# Side-chain changes in a minibinder against a bacterial flavin reductase-like protein

A protein surface that mixes nonpolar and polar groups poses a problem of compensation: a binder must cover the former closely while replacing the hydrogen bonds that the latter made with water. Here a 63-residue helical minibinder was mutated against a bacterial flavin reductase like domain-containing protein. All structures and binding effects were computed, and would need to be confirmed by experiment.

Target sequence: MTFLLTSITKDGKPNVMTCAWATPVSDDPPIVIVCVSKEHYTTSLIKQTKEFVINIPARKLLKALWICGRVSGIDTDKFKKAKLETVSAKRVKVPIIRDCIGHIECKVWKTVDAGECYAIFGKVLSAYADDKYFKKGLWTQEAEIPLHLGGNRMVYFR

Starting binder: DDDDEALKDIVFSKMKNQASSPEAQELLKKHGLDYDLDKLNPDSDDDVIILVEMLKVVNYFFQ

A model of the two together, with the target as the first chain:
Amino acid sequence: MTFLLTSITKDGKPNVMTCAWATPVSDDPPIVIVCVSKEHYTTSLIKQTKEFVINIPARKLLKALWICGRVSGIDTDKFKKAKLETVSAKRVKVPIIRDCIGHIECKVWKTVDAGECYAIFGKVLSAYADDKYFKKGLWTQEAEIPLHLGGNRMVYFR
Amino acid sequence: DDDDEALKDIVFSKMKNQASSPEAQELLKKHGLDYDLDKLNPDSDDDVIILVEMLKVVNYFFQ
């Protein structure tokens, strides 16, 4: 599953990147892992501010996933390039992406140096989804969630 | 803000459970990641990394 990962600077500036790997590892207490490349700007922000949000995109955001996966947040305003609007989260200072259909708000619990990337464990403080796309614990067909064909490729559904 | 040591043991145990099924173990063996789950130590960052890599394989093929 490919998603948009938001983070925040100490000064309150949001950042976004496209992330390809996350998995829940505990339901009670709720813990997830994300993997982020060591050299990515996002990694430095999350280590400093200890919060992140997993934003689940719908199909209409495929271009945004591509843009946010190619451009460094240091050099460019990815939110403008990807036409992404942010709104306040419920439990963290990191904003959510308004047009995403699901959001998982996390506080960093543990970070493990995994060579080429960091494995970042997050305690889930709030998790919610748009009722239009998530009913009775299942994603609806209108959500058009990408199917994996052997990787996290953004073009799975051409 | 709770006891981080107790949380570490819980999380590590739940990660091991995801990799413990016979189907998961066969897949891990094919990828050279058939480590002994009972010998992985939650206090060892190297062992946590091993378990994360095992979960990457399991989630990639079972998703």

The starting binder could not be placed reliably on the target, so its contacts were undefined. Every mutation was made in the binder, on the best design so far.

## Mutant 1: N59H

Asn59, in helix 3, was replaced by histidine. Predicted affinity matched that of the starting design, which was retained. His59 lay against target Thr23 and hydrogen-bonded to it, but this local contact apparently added little.

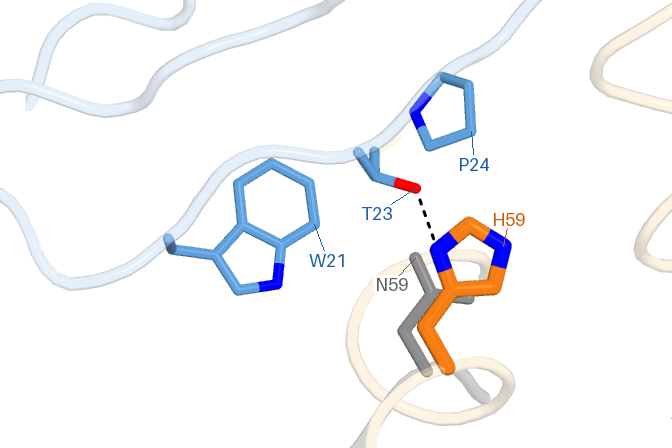
N59H near target Trp21, Thr23 and Pro24, with the old side chain in gray, the new in orange and target residues in blue. Throughout, dashed lines are the polar contacts of just the one model drawn; the text follows the consensus of the predictions, so the two can differ.

## Mutant 2: K56M

Lys56, also in helix 3, became an uncharged methionine. The mutant was computed to be equivalent to the starting design and was not kept. Its position on the target remained uncertain.

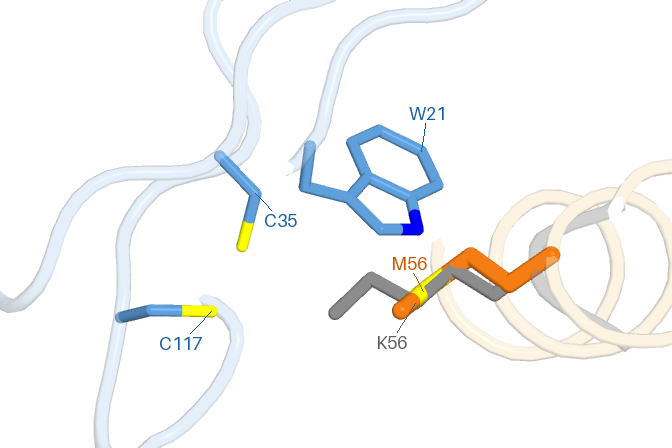
K56M with target Trp21, Cys35 and Cys117.

## Mutant 3: V11I

Val11, in helix 1, was enlarged to isoleucine. Modeling suggested that this did not change binding, and it was set aside. The extra carbon produced no defined interface.

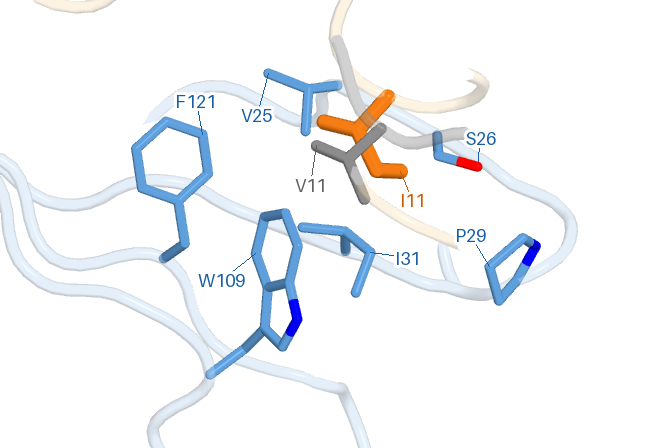
V11I with target Val25, Ile31, Trp109 and Phe121.

## Mutant 4: K14N

Lys14, in helix 1, was shortened to a neutral asparagine. Predicted complex formation seemed unaffected, so the starting design stood. Again no dependable binding mode emerged.

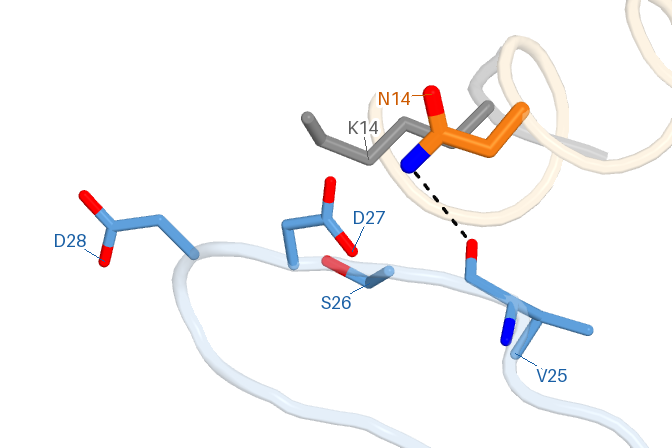
K14N with target Val25, Ser26, Asp27 and Asp28.

## Mutant 5: D4Q, V52P, L55N

Asp4 in helix 1 became glutamine, while Val52 and Leu55 in helix 3 became proline and asparagine. This lowered predicted affinity and was discarded. No reliable contacts were available to explain the loss, although proline may have distorted the helix.

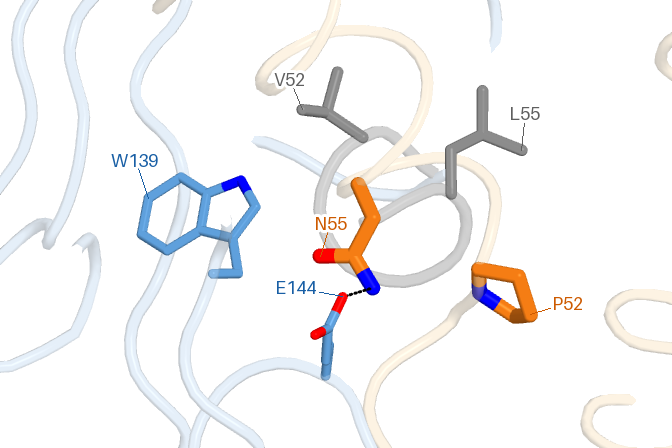
V52P and L55N with target Trp139 and Glu144, the old binder superposed on the new pose.

## Mutant 6: K56L

Lys56 was exchanged for leucine. The computed effect on binding was essentially nil, and lysine stayed. As with methionine, a nonpolar side chain here did not settle the binder's placement.

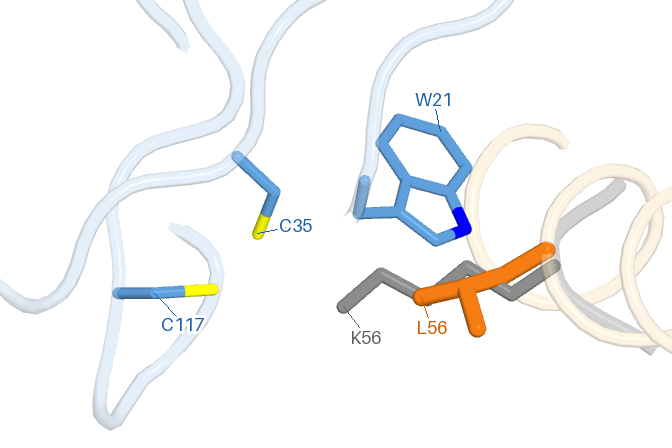
K56L with target Trp21, Cys35 and Cys117.

## Mutant 7: D1S, Q18R, Y60K

Terminal Asp1 became serine, Gln18 in helix 1 arginine, and Tyr60 in helix 3 lysine. Predicted affinity was level with that of the starting design, which remained the reference. Arg18 hydrogen-bonded to the backbone of target Pro24, evidently to little net effect, while Ser1 and Lys60 found no lasting partner.

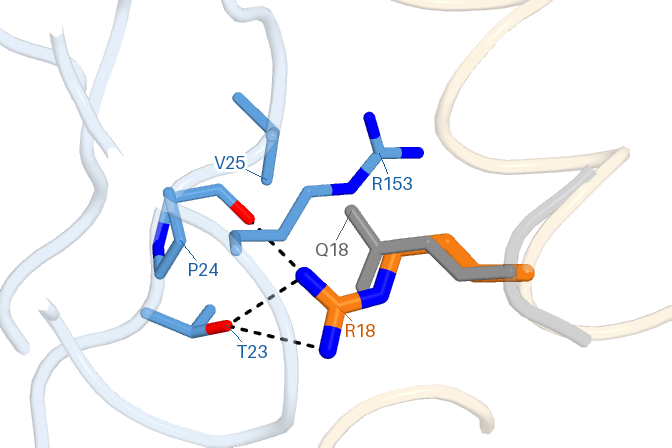
Q18R with target Thr23, Pro24, Val25 and Arg153.

## Mutant 8: L7E, K14E, V48Y

Leu7 and Lys14 in helix 1 became glutamates, and Val48 in helix 3 became tyrosine. The mutant was computed to be worse than the starting design and was dropped. Its placement was too uncertain to assign a cause.

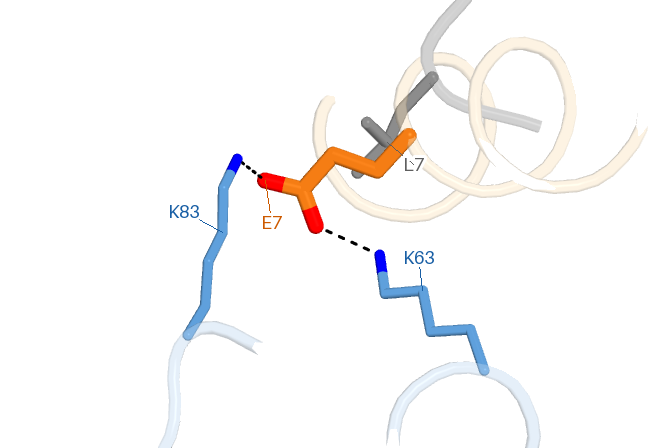
L7E with target Lys63 and Lys83, the old binder superposed on the new pose.

## Mutant 9: I49A

Ile49, in helix 3, was trimmed to alanine. The modeled complex suggested tighter binding, and this became the best design so far. Ala49 rested against Ala114 in a target loop, and contacts could now be assigned along helices 1 and 3. The smaller, helix-favoring residue probably allowed a closer approach to that loop.

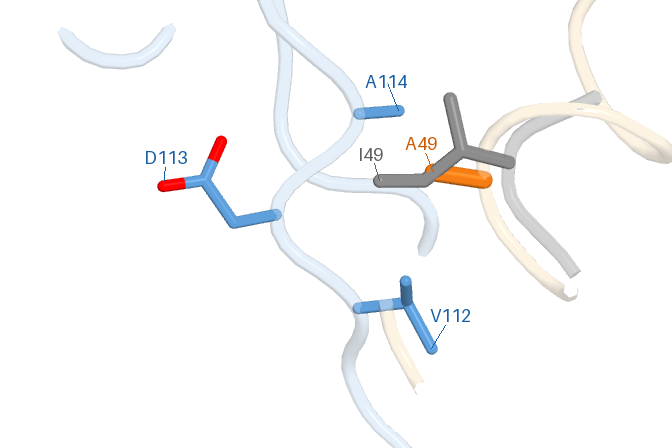
I49A with target Val112, Asp113 and Ala114.

## Mutant 10: K8M, N59H, F62M

Binder Lys8, which lay against target Trp109, became methionine, and Asn59, hydrogen-bonded to target Thr23, became histidine. Phe62 in helix 3, which had no persistent target contact, became methionine. Relative to the I49A design, the combination was predicted to favor complex formation, and all three were carried forward.

Met8 contacted target Trp109 and Lys110, His59 touched Trp21 and Thr23 while hydrogen-bonding to Trp21, and Met62 remained unengaged. Binder Asp4 also gained a hydrogen bond to target Trp109. Removing a positive charge beside target Lys110 and placing a ring against Trp21 could both have helped, but their contributions were not separated.

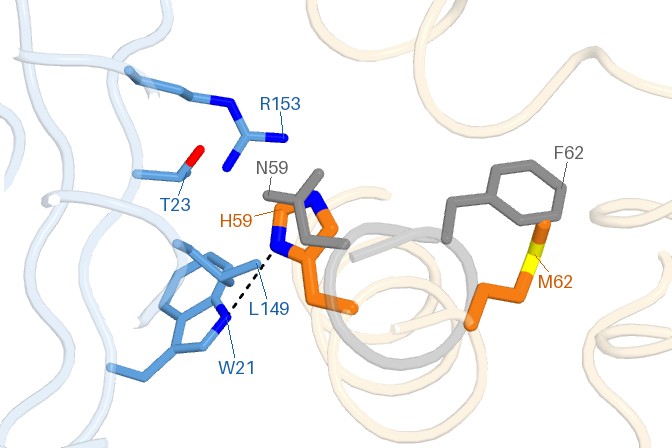
N59H and F62M with target Trp21, Thr23, Leu149 and Arg153.

## Mutant 11: L7I, K14W, H59W

Binder Leu7, which touched target Pro29, Ile31 and Trp109, became isoleucine. Lys14, against target Val25, and His59, at target Trp21 and Thr23, both became tryptophan. Predicted affinity fell sharply, and the mutant was rejected.

Ile7 no longer reached target Ile31, and Trp59 kept its neighbors but lacked the hydrogen bond to Trp21. Trp14 added contact with target Pro24, while binder Met15 lost target Phe121. The two bulky rings and altered branching may together have disturbed the fit.

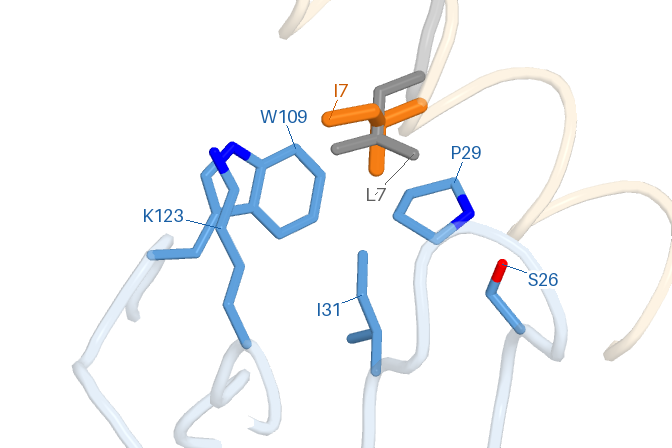
L7I with target Pro29, Ile31 and Trp109.

## Mutant 12: M15I

Met15, in helix 1, spanned target Val25, Ile33 and Phe121 and was replaced by isoleucine. The computed effect was to reduce binding, so methionine was retained. Ile15 reached only Val25, suggesting that this nonpolar patch required methionine's length and flexibility.

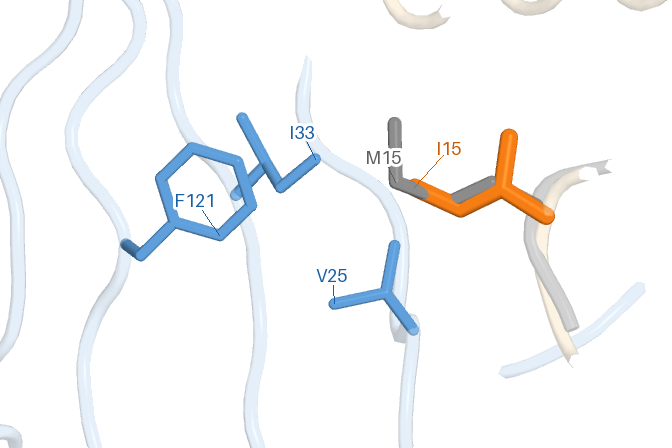
M15I with target Val25, Ile33 and Phe121.

## Mutant 13: M8E, V11I, D45E

Binder Met8, against target Trp109 and Lys110, became glutamate, and Val11, against Val25, Trp109 and Phe121, became isoleucine. Asp45 in helix 3, salt-bridged to target Lys110, was lengthened to glutamate. Predicted affinity decreased relative to the best design so far, and none was kept.

Glu8 took over the salt bridge and still touched Trp109, while Glu45 only grazed target Thr111, Val112 and Asp113. Ile11 traded target Val25 for Ile31. Binder Leu7, Met15 and Val52 lost target Ile31, Ile33 and Trp21, respectively, so the relocated ion pair probably could not offset poorer nonpolar packing.

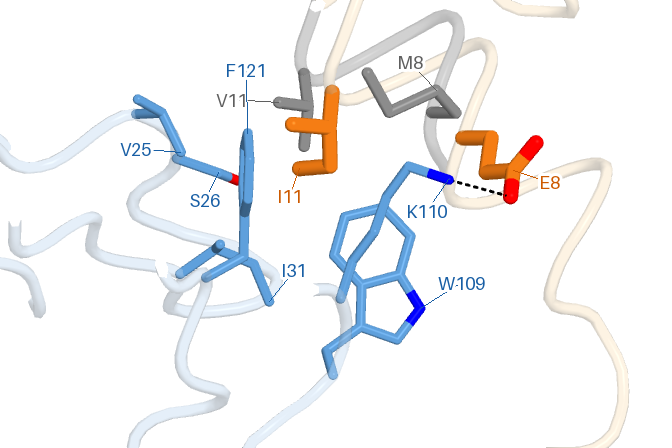
V11I and M8E with target Val25, Ile31, Trp109, Lys110 and Phe121.

## Mutant 14: K14N

Binder Lys14, now lying against target Val25, was again changed to asparagine. This was computed to be better than the best design so far and was adopted. Asn14 kept the contact and hydrogen-bonded to the Val25 backbone. Binder Gln18 gained a hydrogen bond to target Thr23, and Asp45 met target Val112.

A short amide is well suited to pairing with exposed strand backbone. Its lack of effect in the starting design suggested that it helped only once the helix was in position.

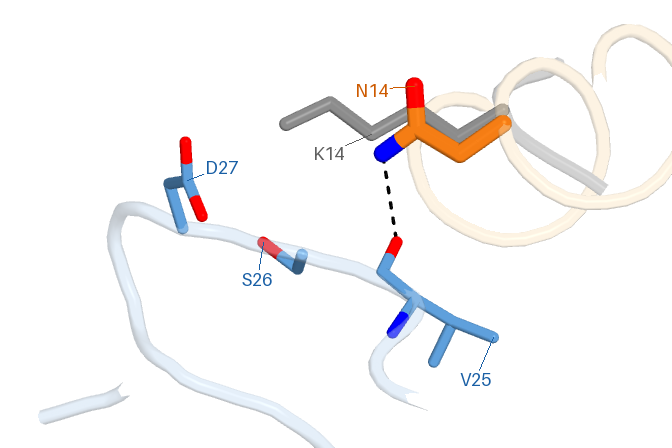
K14N with target Val25, Ser26 and Asp27.

## Mutant 15: Y60K

Binder Tyr60, which had no regular contact with the target, became lysine. Modeling suggested no change in binding, and the mutation was not retained. Lys60 was equally unengaged, as expected of a position outside the interface, although binder Gln18 lost its bond to target Thr23.

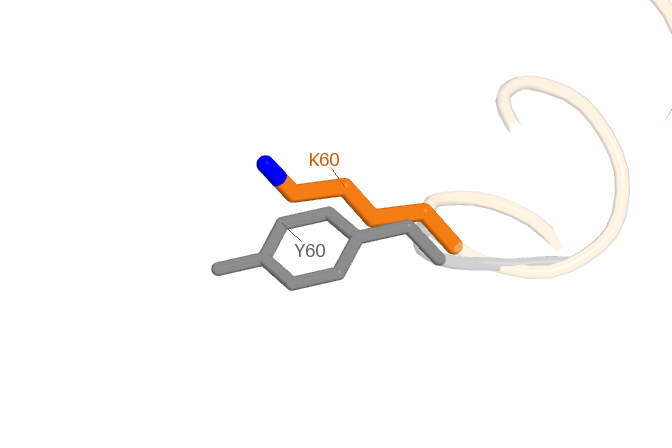
Y60K, with no target residue near enough to be drawn.

## Mutant 16: I10S, V48I, Y60K

Ile10 in helix 1, which only brushed target Ser26, became serine. Binder Val48, against target Val112 and Phe121, became isoleucine, and the unengaged Tyr60 became lysine. The set was predicted to favor complex formation and was carried forward.

Ile48 kept both partners, neither Ser10 nor Lys60 engaged the target, and binder Asp4 lost its packing against target Trp109. Since Y60K alone had been neutral, the gain plausibly came from fuller packing at position 48 or a more polar position 10, but the contacts did not distinguish these.

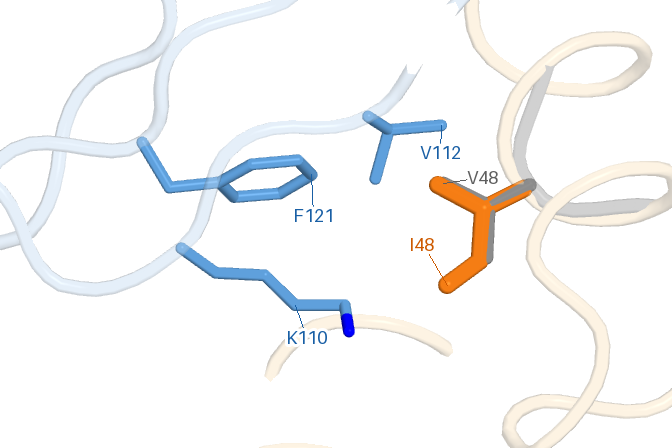
V48I with target Lys110, Val112 and Phe121.

## Mutant 17: K56M

Binder Lys56, now against target Trp21 and Cys35, was changed to methionine. Predicted affinity was unchanged, and lysine stayed. Met56 touched the same residues, and binder Asp4 regained its packing against target Trp109. Lysine's hydrocarbon stem probably already supplied the useful contact.

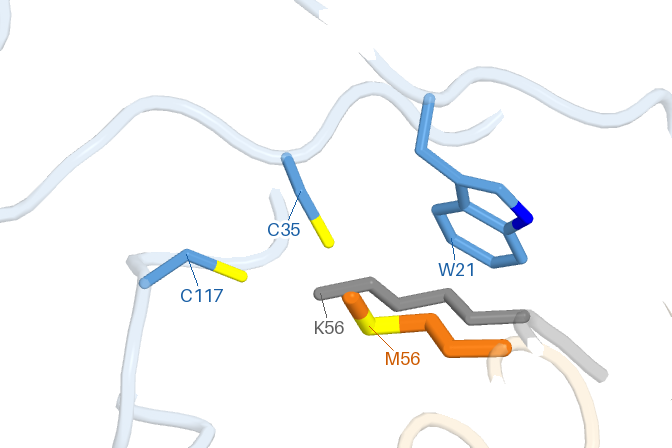
K56M with target Trp21, Cys35 and Cys117.

## Mutant 18: Q18M

Binder Gln18, hydrogen-bonded to target Thr23 and the Pro24 backbone, became methionine. This did essentially nothing to computed binding and was not adopted. Met18 only skimmed target Thr23, Pro24 and Asn152, and binder Asn14 lost its packing against target Val25. Glutamine's bonds may therefore have been worth little more than bonds to water.

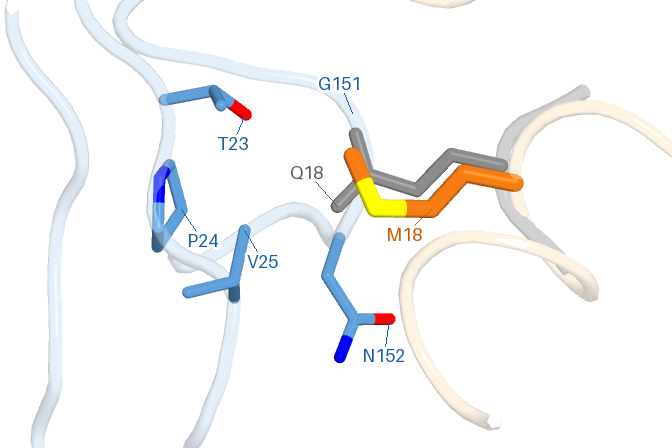
Q18M with target Thr23, Pro24 and Asn152.

## Mutant 19: K56M, H59Q, K60Y

Binder Lys56, against target Trp21 and Cys35, became methionine, and His59, which touched Trp21 and Thr23 and hydrogen-bonded to Trp21, became glutamine. The unengaged Lys60 reverted to tyrosine. Predicted affinity decreased relative to the best design so far, which was retained.

Met56 kept lysine's partners, and Tyr60 found none. Gln59 hydrogen-bonded to both target Trp21 and Thr23 but no longer packed against Thr23, and binder Gln18 lost its bond to that residue. Because single exchanges at positions 56 and 60 had been neutral, loss of the histidine ring was the likeliest cause, though it was not isolated.

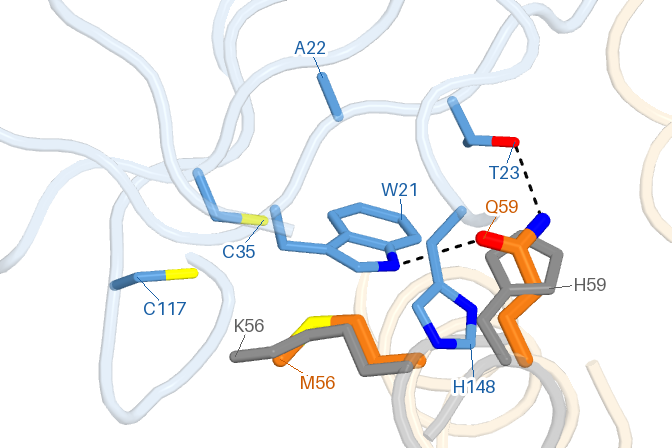
H59Q and K56M with target Trp21, Thr23, Cys35 and His148.

## The resulting design

Mutant 16 was the best overall, carrying K8M, I10S, K14N, V48I, I49A, N59H, Y60K and F62M. It was predicted to bind far better than the starting design, through a confidently modeled interface.

Final binder: DDDDEALMDSVFSNMKNQASSPEAQELLKKHGLDYDLDKLNPDSDDDIAILVEMLKVVHKFMQ

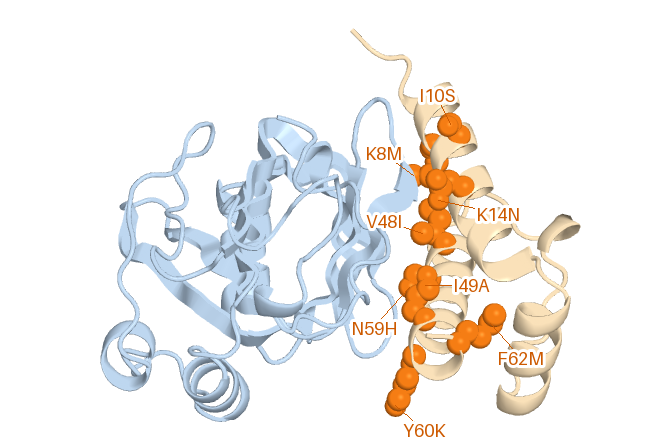
The final complex, with the target in pale blue, the binder in pale orange and side chains that differ from the start as orange spheres.

## What the predictions favored at this site

The predictions favored two helices laying fitted nonpolar side chains across the target's strands. From helix 1, Leu7, Met8 and Val11 surrounded target Trp109, while long, unbranched Met15 reached Val25, Ile33 and Phe121. From helix 3, Ile48 covered target Val112 and Phe121, and a small Ala49 sat against Ala114. Binder Val52, Leu55 and the stem of Lys56 gathered around target Trp21.

Polar groups completed the interface. The models preferred a short amide at binder position 14 for the target Val25 backbone and, less conclusively, histidine at 59 for Trp21 and Thr23. Binder Asp4 hydrogen-bonded to target Trp109, and Asp45 paired with Lys110. Positions 18 and 56 tolerated methionine, and position 60 accepted tyrosine or lysine.

The clearest choices to avoid were isoleucine at binder positions 15 and 49. Tryptophans at 14 and 59, proline at 52, and glutamates at 7, 8, 14 and 45 appeared only in combinations predicted to bind more weakly, so their individual effects remained uncertain.